The target was a fibronectin type-III domain from rat receptor-type tyrosine-protein phosphatase C (CD45). The site lay across several β-strands and their adjoining loops, and the binder was an antibody Fv, numbered here sequentially along each chain. All structures, and all gains, losses and ties, were computed rather than measured.

Target sequence: RPGKVNGMKTSRASDNSINVTCNSPYEINGPEARYILEVKSGGSLVKTFNQSTCKFVVDNLYYSTDYEFLVYFYNGEYLGDPEIKPQSTSYNS

Starting design: VH: QVKLVESGGGVVQPGRSLRLSCEASGFTFSSYDMHWVRQAPGKGLEWVAVILSKGNLKYYADSVKGRFTISRDNSKNTVFMQMDSLRAEDTAVYYCHRDELTGYRYFDYWGQGTLVTVSS VL: DIQMTQSPSTLSASVGDRVTITCRASQFLLYKVAWYQQKPGKAPKLLIYKAKKLESGVPSRFSGSGSETHFTLTISSLQPDDVATYYCQESVSPPYTFGQGTKVEIK

Folding the sequences together gives this model.
């Protein structure tokens, strides 16, 4: 199984959008490299993304809202455990 | 014993409004996201809207955005859909659904639905 | 938005035949697929969730496969009770798109 992603960061891109970045895990152990991002609020899944690079722009979020961002690595055979970071959006300005 | 009962459908002219209700029982309603799915006569299934378990976040299909409003009253175990500016294309049976918070959204229980007919 | 392309639109087979319905996604889903059966005049019924998991009470002749973008529903030995329309659905993000449906008939 692949390891967790490294260096995961979240930051506000705007009042209602959030950037998520990371680096590959140290152990990939498989033929492919894909990053899966899940966005949750209050335990509910809101959005999912699947990219070959760990650079996500999550837009059209609600203002003044708490989210959790979960990034998984998929190696073509197995899904690794996620790194998890909270990030909230700001007030609508 | 999960039970979902849709109501509020009927025949209306284009441009008019209807309010659908869905009464839920047999589970802890406040712990589930609730959805509406519709099916036009002789057509396939179309997802319409979701409201998260706390009622704070709502998402809509593009075909209904700005015209339909999903809401919920957790004290009454009820989800609603206010349908404004109805069009002929909105004619369908409307189903409500619960959704487990597992990250795999699937609709395990289906009621009879409620028929909305929009015609001149 | 994710496109779910289901094929074939209509399938006619004999009792006992192996039947395969496919659903192709425009994006990588990673097991986030469900399958539904709908008999005429009835509400749909969940058959398969998480691409491969059988819902309780569903006959074992039904199975699901796929993990990424290509998913199948298989009926190992078609029975008269299996005459219905079948839908796939993705569960990745709103809107949660359904396939167009596959109507299964007996010859």

At the start, VH Asp33 and Leu52 met target Ser44, VH Arg105 engaged target Leu45, and VH Leu57, Lys58 and Tyr59 gathered around target Tyr62. VL Phe28 and Leu30 lay against target Tyr74, VL Lys32 formed a salt bridge with target Glu38, and CDR-L3 ran beside target Lys47 and Thr48.

VL S93D was expected to leave the strength of the complex about unchanged. Like serine, aspartate at this CDR-L3 position rested against target Lys47, and it added a hydrogen bond to the backbone of target Thr48. Meanwhile VH Leu57 lost touch with target Thr65, which may have offset the new bond. The starting design remained the incumbent.

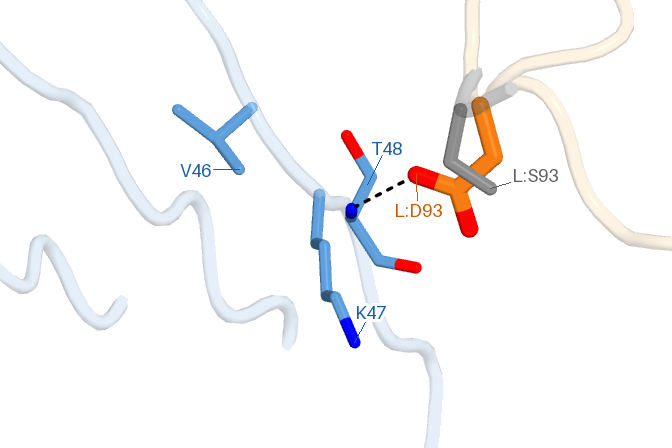
VL S93D is shown with the old side chain in gray, the new one in orange, and target Val46, Lys47 and Thr48 in blue. Only one of the repeated predictions is pictured each time, with dashes for its possible hydrogen bonds; the description keeps to bonds found in a majority of the models.

The binder bearing VH N56D fell far short of the incumbent in the predictions and was dropped. The asparagine, in CDR-H2, had only grazed target Ser41 and Tyr62, yet the mutant could not be placed reliably on the target. Those faint contacts did not explain the loss. Since the two side chains are similar in shape, the added negative charge was a plausible cause.

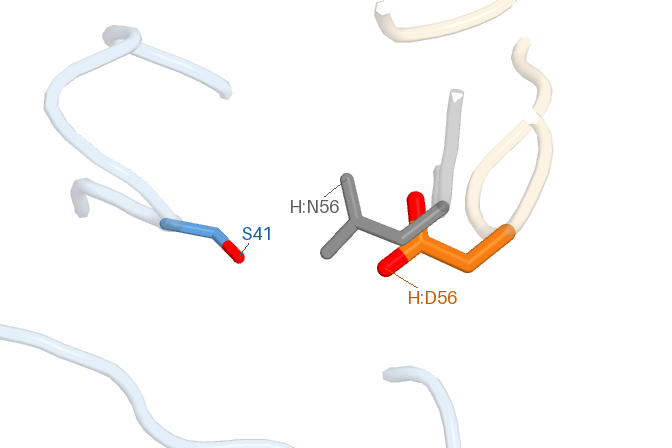
VH N56D is shown beside target Ser41.

The mutant combining VH G55Y with VL V92F/S93D was predicted to bind more strongly, and it became the incumbent. Where glycine had made no stable contact, VH Tyr55 lay against target Thr65 and hydrogen-bonded to target Asp66. VL Phe92 kept valine's packing and backbone hydrogen bond with target Thr48, while its larger ring also reached target Ile36 and Asn50. VL Asp93 turned from target Lys47 to Thr48, bonding to its backbone. Elsewhere, VH Lys54 and VL Pro94 gained packing, and VH Arg105 lost its hydrogen bond to target Leu45. As S93D alone had been neutral, the added aromatic surface may have helped, though neither ring was tested separately.

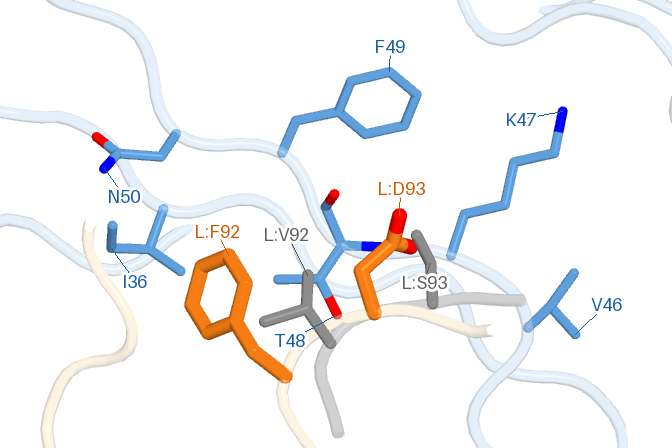
VL V92F/S93D is shown with target Ile36 and the stretch from Val46 to Asn50.

In silico, the affinity of the VH Y59P mutant declined steeply relative to the incumbent, and it was discarded. This CDR-H2 tyrosine had rested on target Val46 and Tyr62, and with proline no dependable binding mode emerged. Proline removes both the aromatic ring and a backbone NH, so lost packing and a distorted backbone could each have contributed.

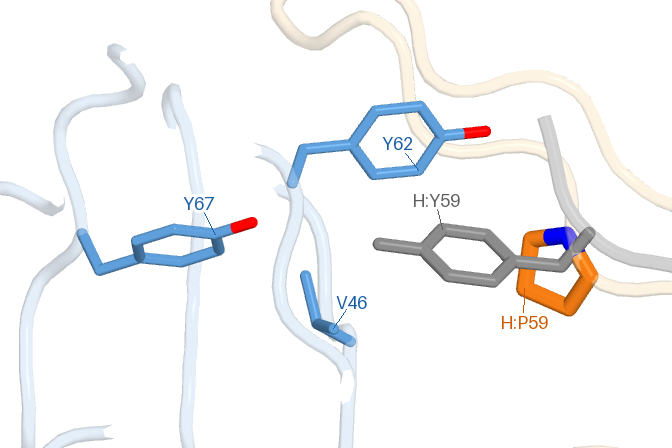
VH Y59P is overlaid on the earlier design's pose, near target Val46, Tyr62 and Tyr67.

VH Y55W/L57I with VL F28L/F92G was expected to weaken the complex greatly and was not kept. VH Tyr55 had contacted target Thr65 and Asp66, VH Leu57 had touched target Tyr62, and both VL phenylalanines had covered target Ile36 and Asn50. The mutant's position on the target was uncertain. Stripping the rings from that shared patch was a likely cost, but could not be separated from the VH mutations.

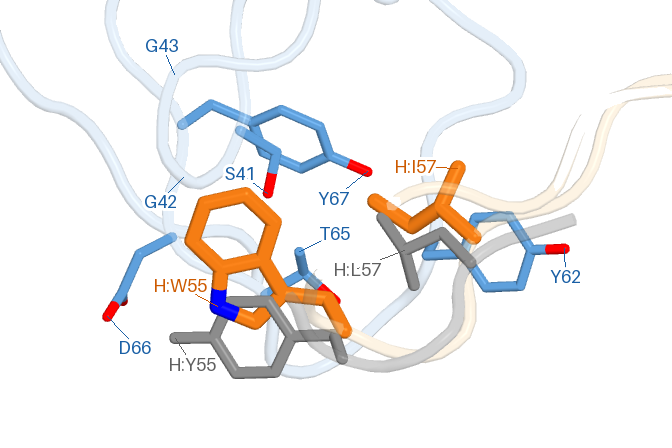
VH Y55W/L57I is overlaid on the earlier design's pose, near target Ser41, Gly42, Tyr62, Thr65 and Asp66.

The binder bearing VH K54I/L57D/Y59K and VL P94K was predicted to underperform the incumbent by a wide margin and was set aside. VH Lys54 had leaned on target Gly42, while the other original residues had covered target Leu45, Val46 and Tyr62 between them. No convincing complex was modelled afterward. Placing charges against this largely nonpolar surface may have been costly, though no single mutation could be blamed.

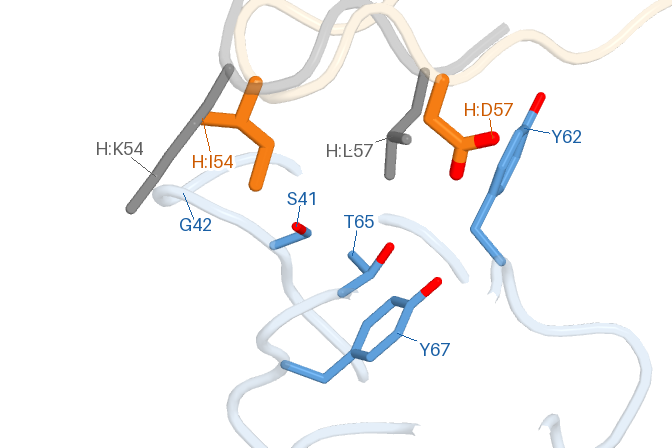
VH K54I/L57D is overlaid on the earlier design's pose, near target Gly42, Tyr62, Thr65 and Tyr67.

The VH K58R mutant was predicted to bind about as strongly as the incumbent, so lysine stayed. Both residues at this CDR-H2 position made a backbone hydrogen bond to target Tyr62. A main-chain contact would have little reason to change when one long, basic side chain replaced another.

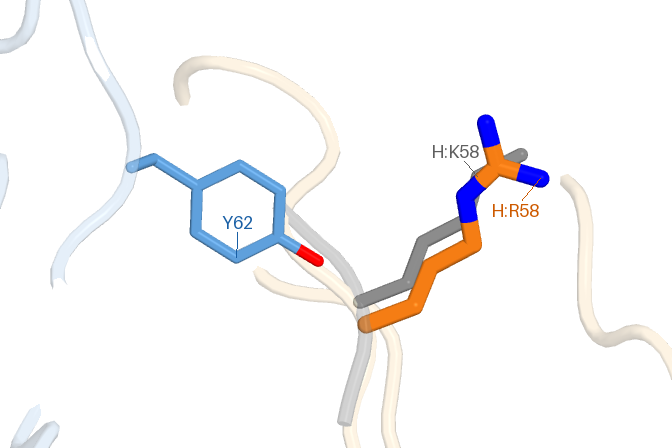
VH K58R is shown beside target Tyr62.

The computed affinity of the VH L52S mutant was on par with the incumbent's, and leucine was retained. Leucine in CDR-H2 had packed against target Ser44, which the smaller serine only brushed, and VL Phe92 also lost contact with target Asn50. Neither contact appeared to contribute much.

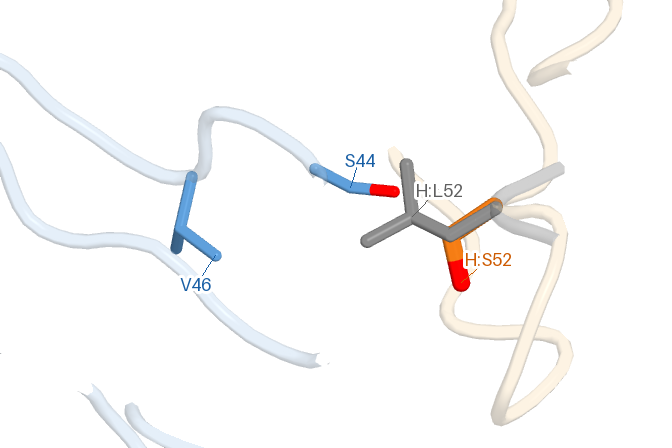
VH L52S is shown with target Ser44 and Val46.

VH S53G was expected to strengthen the complex and was carried forward. Serine and glycine alike only skimmed target Ser44, but nearby VH Tyr55 traded its hydrogen bond with target Asp66 for packing against target Ser41 and Gly42. Glycine's backbone freedom may have let CDR-H2 seat that ring more favorably.

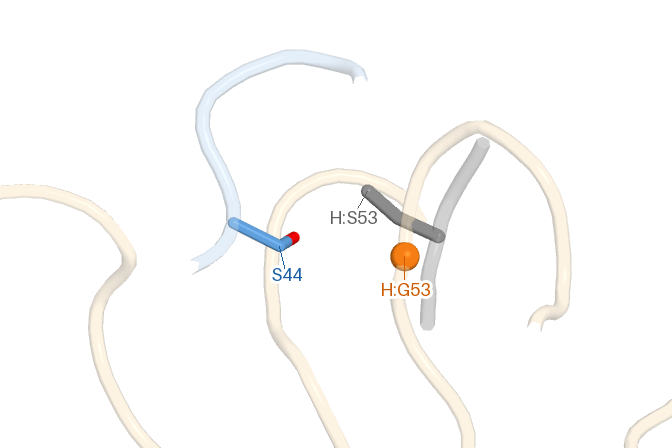
VH S53G is shown beside target Ser44.

The binder bearing VL P94A outperformed the incumbent in the predictions and replaced it. The CDR-L3 proline had lain against target Leu45 and Val46, whereas alanine made no persistent contact. However, VH Arg105 regained its hydrogen bond to the backbone of target Leu45. Releasing proline's constraint perhaps allowed the neighboring loops to fit this strand better.

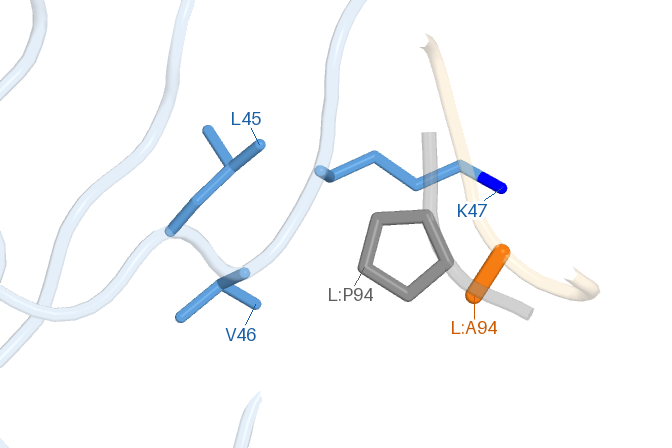
VL P94A is shown with target Leu45, Val46 and Lys47.

The VL Y31F/V33L/S91Y mutant was predicted to bind about as well as the incumbent and was not adopted. VL Tyr31 in CDR-L1 and Ser91 in CDR-L3 had made only glancing contact with target Glu77 and Leu45, respectively, and VL Val33 had no lasting contact. None of the replacements engaged the target steadily, consistent with the tie.

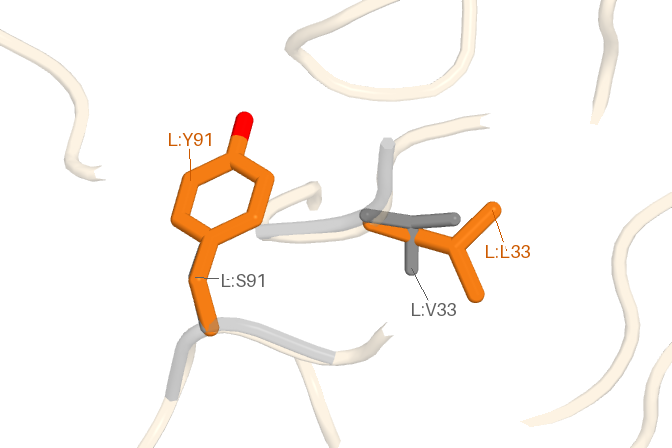
VL V33L/S91Y is shown with no target residue close enough to draw.

In silico, the affinity of the mutant carrying VH F29V/N56G/D108S and VL K52R improved over the incumbent's, and all four mutations were kept. These positions, spread over the VH CDRs and CDR-L2, had no stable target contact before or after. VL Phe28 gained packing against target Arg34, but the contacts otherwise left the gain unexplained. The tolerance of glycine at VH 56 suggested that the earlier trouble there came from adding aspartate rather than losing asparagine.

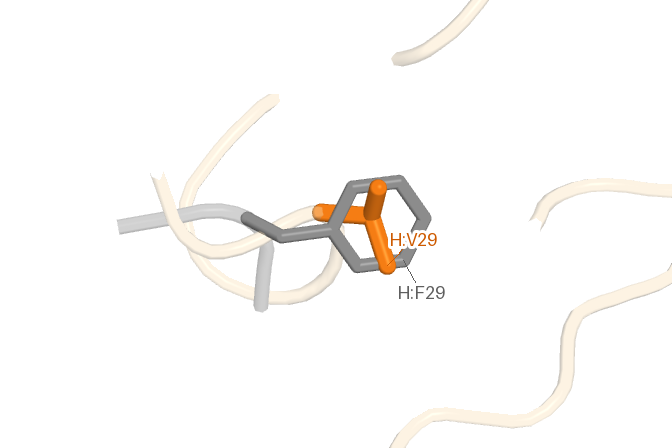
VH F29V is shown with no target residue near enough to appear.

VL S91Y/P95R/Y96R was expected to strengthen the complex, and this mutant became the incumbent. Within CDR-L3, a marginal contact with target Leu45 passed from position 96 to Tyr91, and neither arginine held on to the target. The larger changes came elsewhere: VL Ala94 formed a backbone-to-backbone hydrogen bond with target Val46, VL Lys32 bonded to target Thr48, and VH Leu57 reached target Tyr67. In exchange, VH Arg105 lost its bond to target Leu45, and VL Asp93 its packing against target Thr48. The mutations may together have reshaped the loop to pair with the target strand.

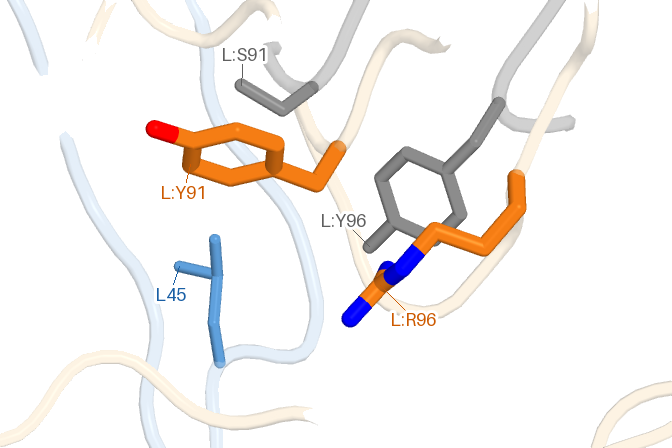
VL S91Y/Y96R is shown beside target Leu45.

The binder bearing VL L30E was predicted to fare far worse than the incumbent and was rejected. This CDR-L1 leucine had nestled against target Tyr74 and Leu79, and with glutamate the Fv had no reliable placement. A carboxylate would probably be hard to bury on that hydrophobic patch, especially with target Glu38 nearby.

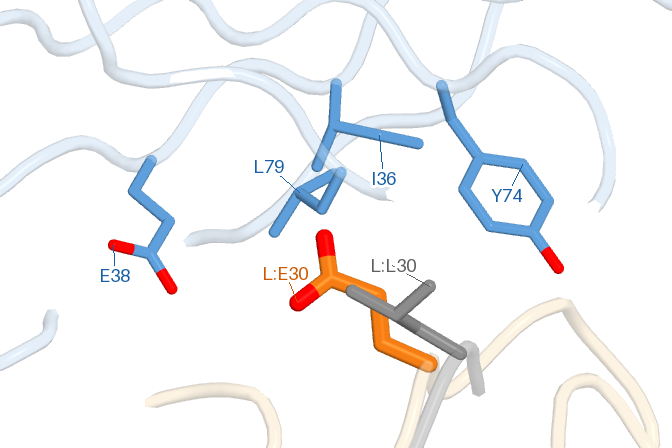
VL L30E is overlaid on the earlier design's pose, near target Ile36, Glu38, Tyr74 and Leu79.

The mutant combining VH L57F with VL L30Q/F92D was predicted to bind much less strongly, and the incumbent stood. VH Leu57 had fitted against target Tyr62, Thr65 and Tyr67, VL Leu30 against target Tyr74 and Leu79, and VL Phe92 against target Thr48. The new complex was too uncertain for its contacts to be read. Polar VL replacements may have spoiled the packing, or the larger VH ring may have crowded its site.

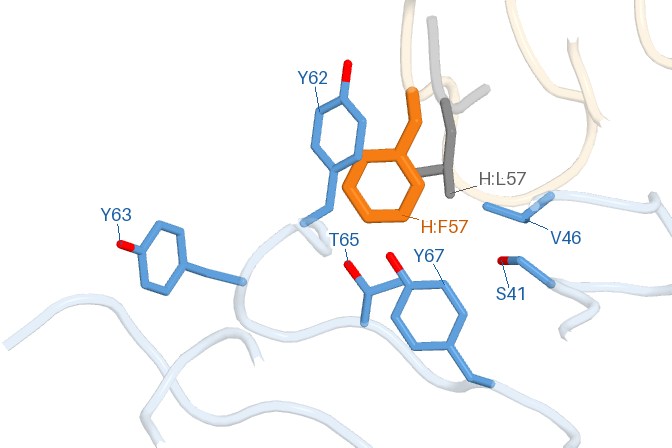
VH L57F is overlaid on the earlier design's pose, near target Val46, Tyr62, Thr65 and Tyr67.

The best design overall carried VH F29V/S53G/G55Y/N56G/D108S and VL K52R/S91Y/V92F/S93D/P94A/P95R/Y96R. It was predicted to be far better than the starting design, and its interface was modelled with confidence.

Final design: VH: QVKLVESGGGVVQPGRSLRLSCEASGFTVSSYDMHWVRQAPGKGLEWVAVILGKYGLKYYADSVKGRFTISRDNSKNTVFMQMDSLRAEDTAVYYCHRDELTGYRYFSYWGQGTLVTVSS VL: DIQMTQSPSTLSASVGDRVTITCRASQFLLYKVAWYQQKPGKAPKLLIYKARKLESGVPSRFSGSGSETHFTLTISSLQPDDVATYYCQEYFDARRTFGQGTKVEIK

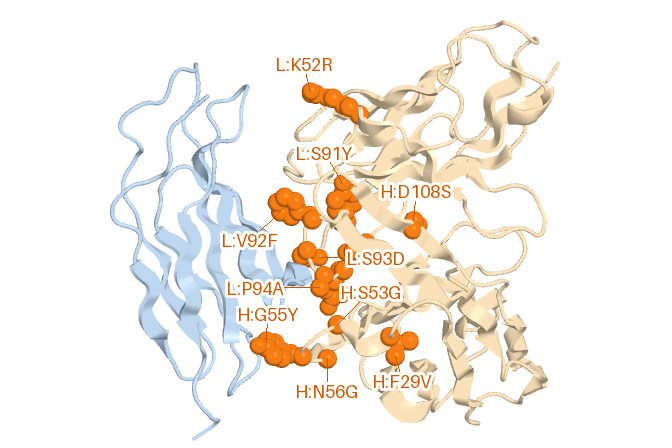
The whole final complex is shown with the target in pale blue, the binder in pale orange, and side chains that differ from the start as orange spheres.

Overall, the predictions favored nonpolar cover for the target's exposed tyrosines and their surroundings: VH Leu57 and Tyr59 around target Tyr62, and VL Phe28 and Leu30 around target Tyr74. They also favored designs with aromatic rings at VH 55, against target Ser41 and Gly42, and VL 92, against target Thr48, although these arrived together. The favored polar contacts ran from VL Lys32 to target Glu38 and Thr48 and from VH Asp33 to target Ser44, with backbone hydrogen bonds from VH 58 to target Tyr62, VL 92 to target Thr48, and VL 94 to target Val46.

Small residues, glycine at VH 53 and alanine at VL 94, each improved predicted binding, apparently by letting other residues settle, while VH 52 and 58 tolerated the replacements tried. The predictions disfavored aspartate at VH 56, proline at VH 59, glutamate at VL 30, and combinations that replaced nonpolar packing residues with charged or much smaller ones.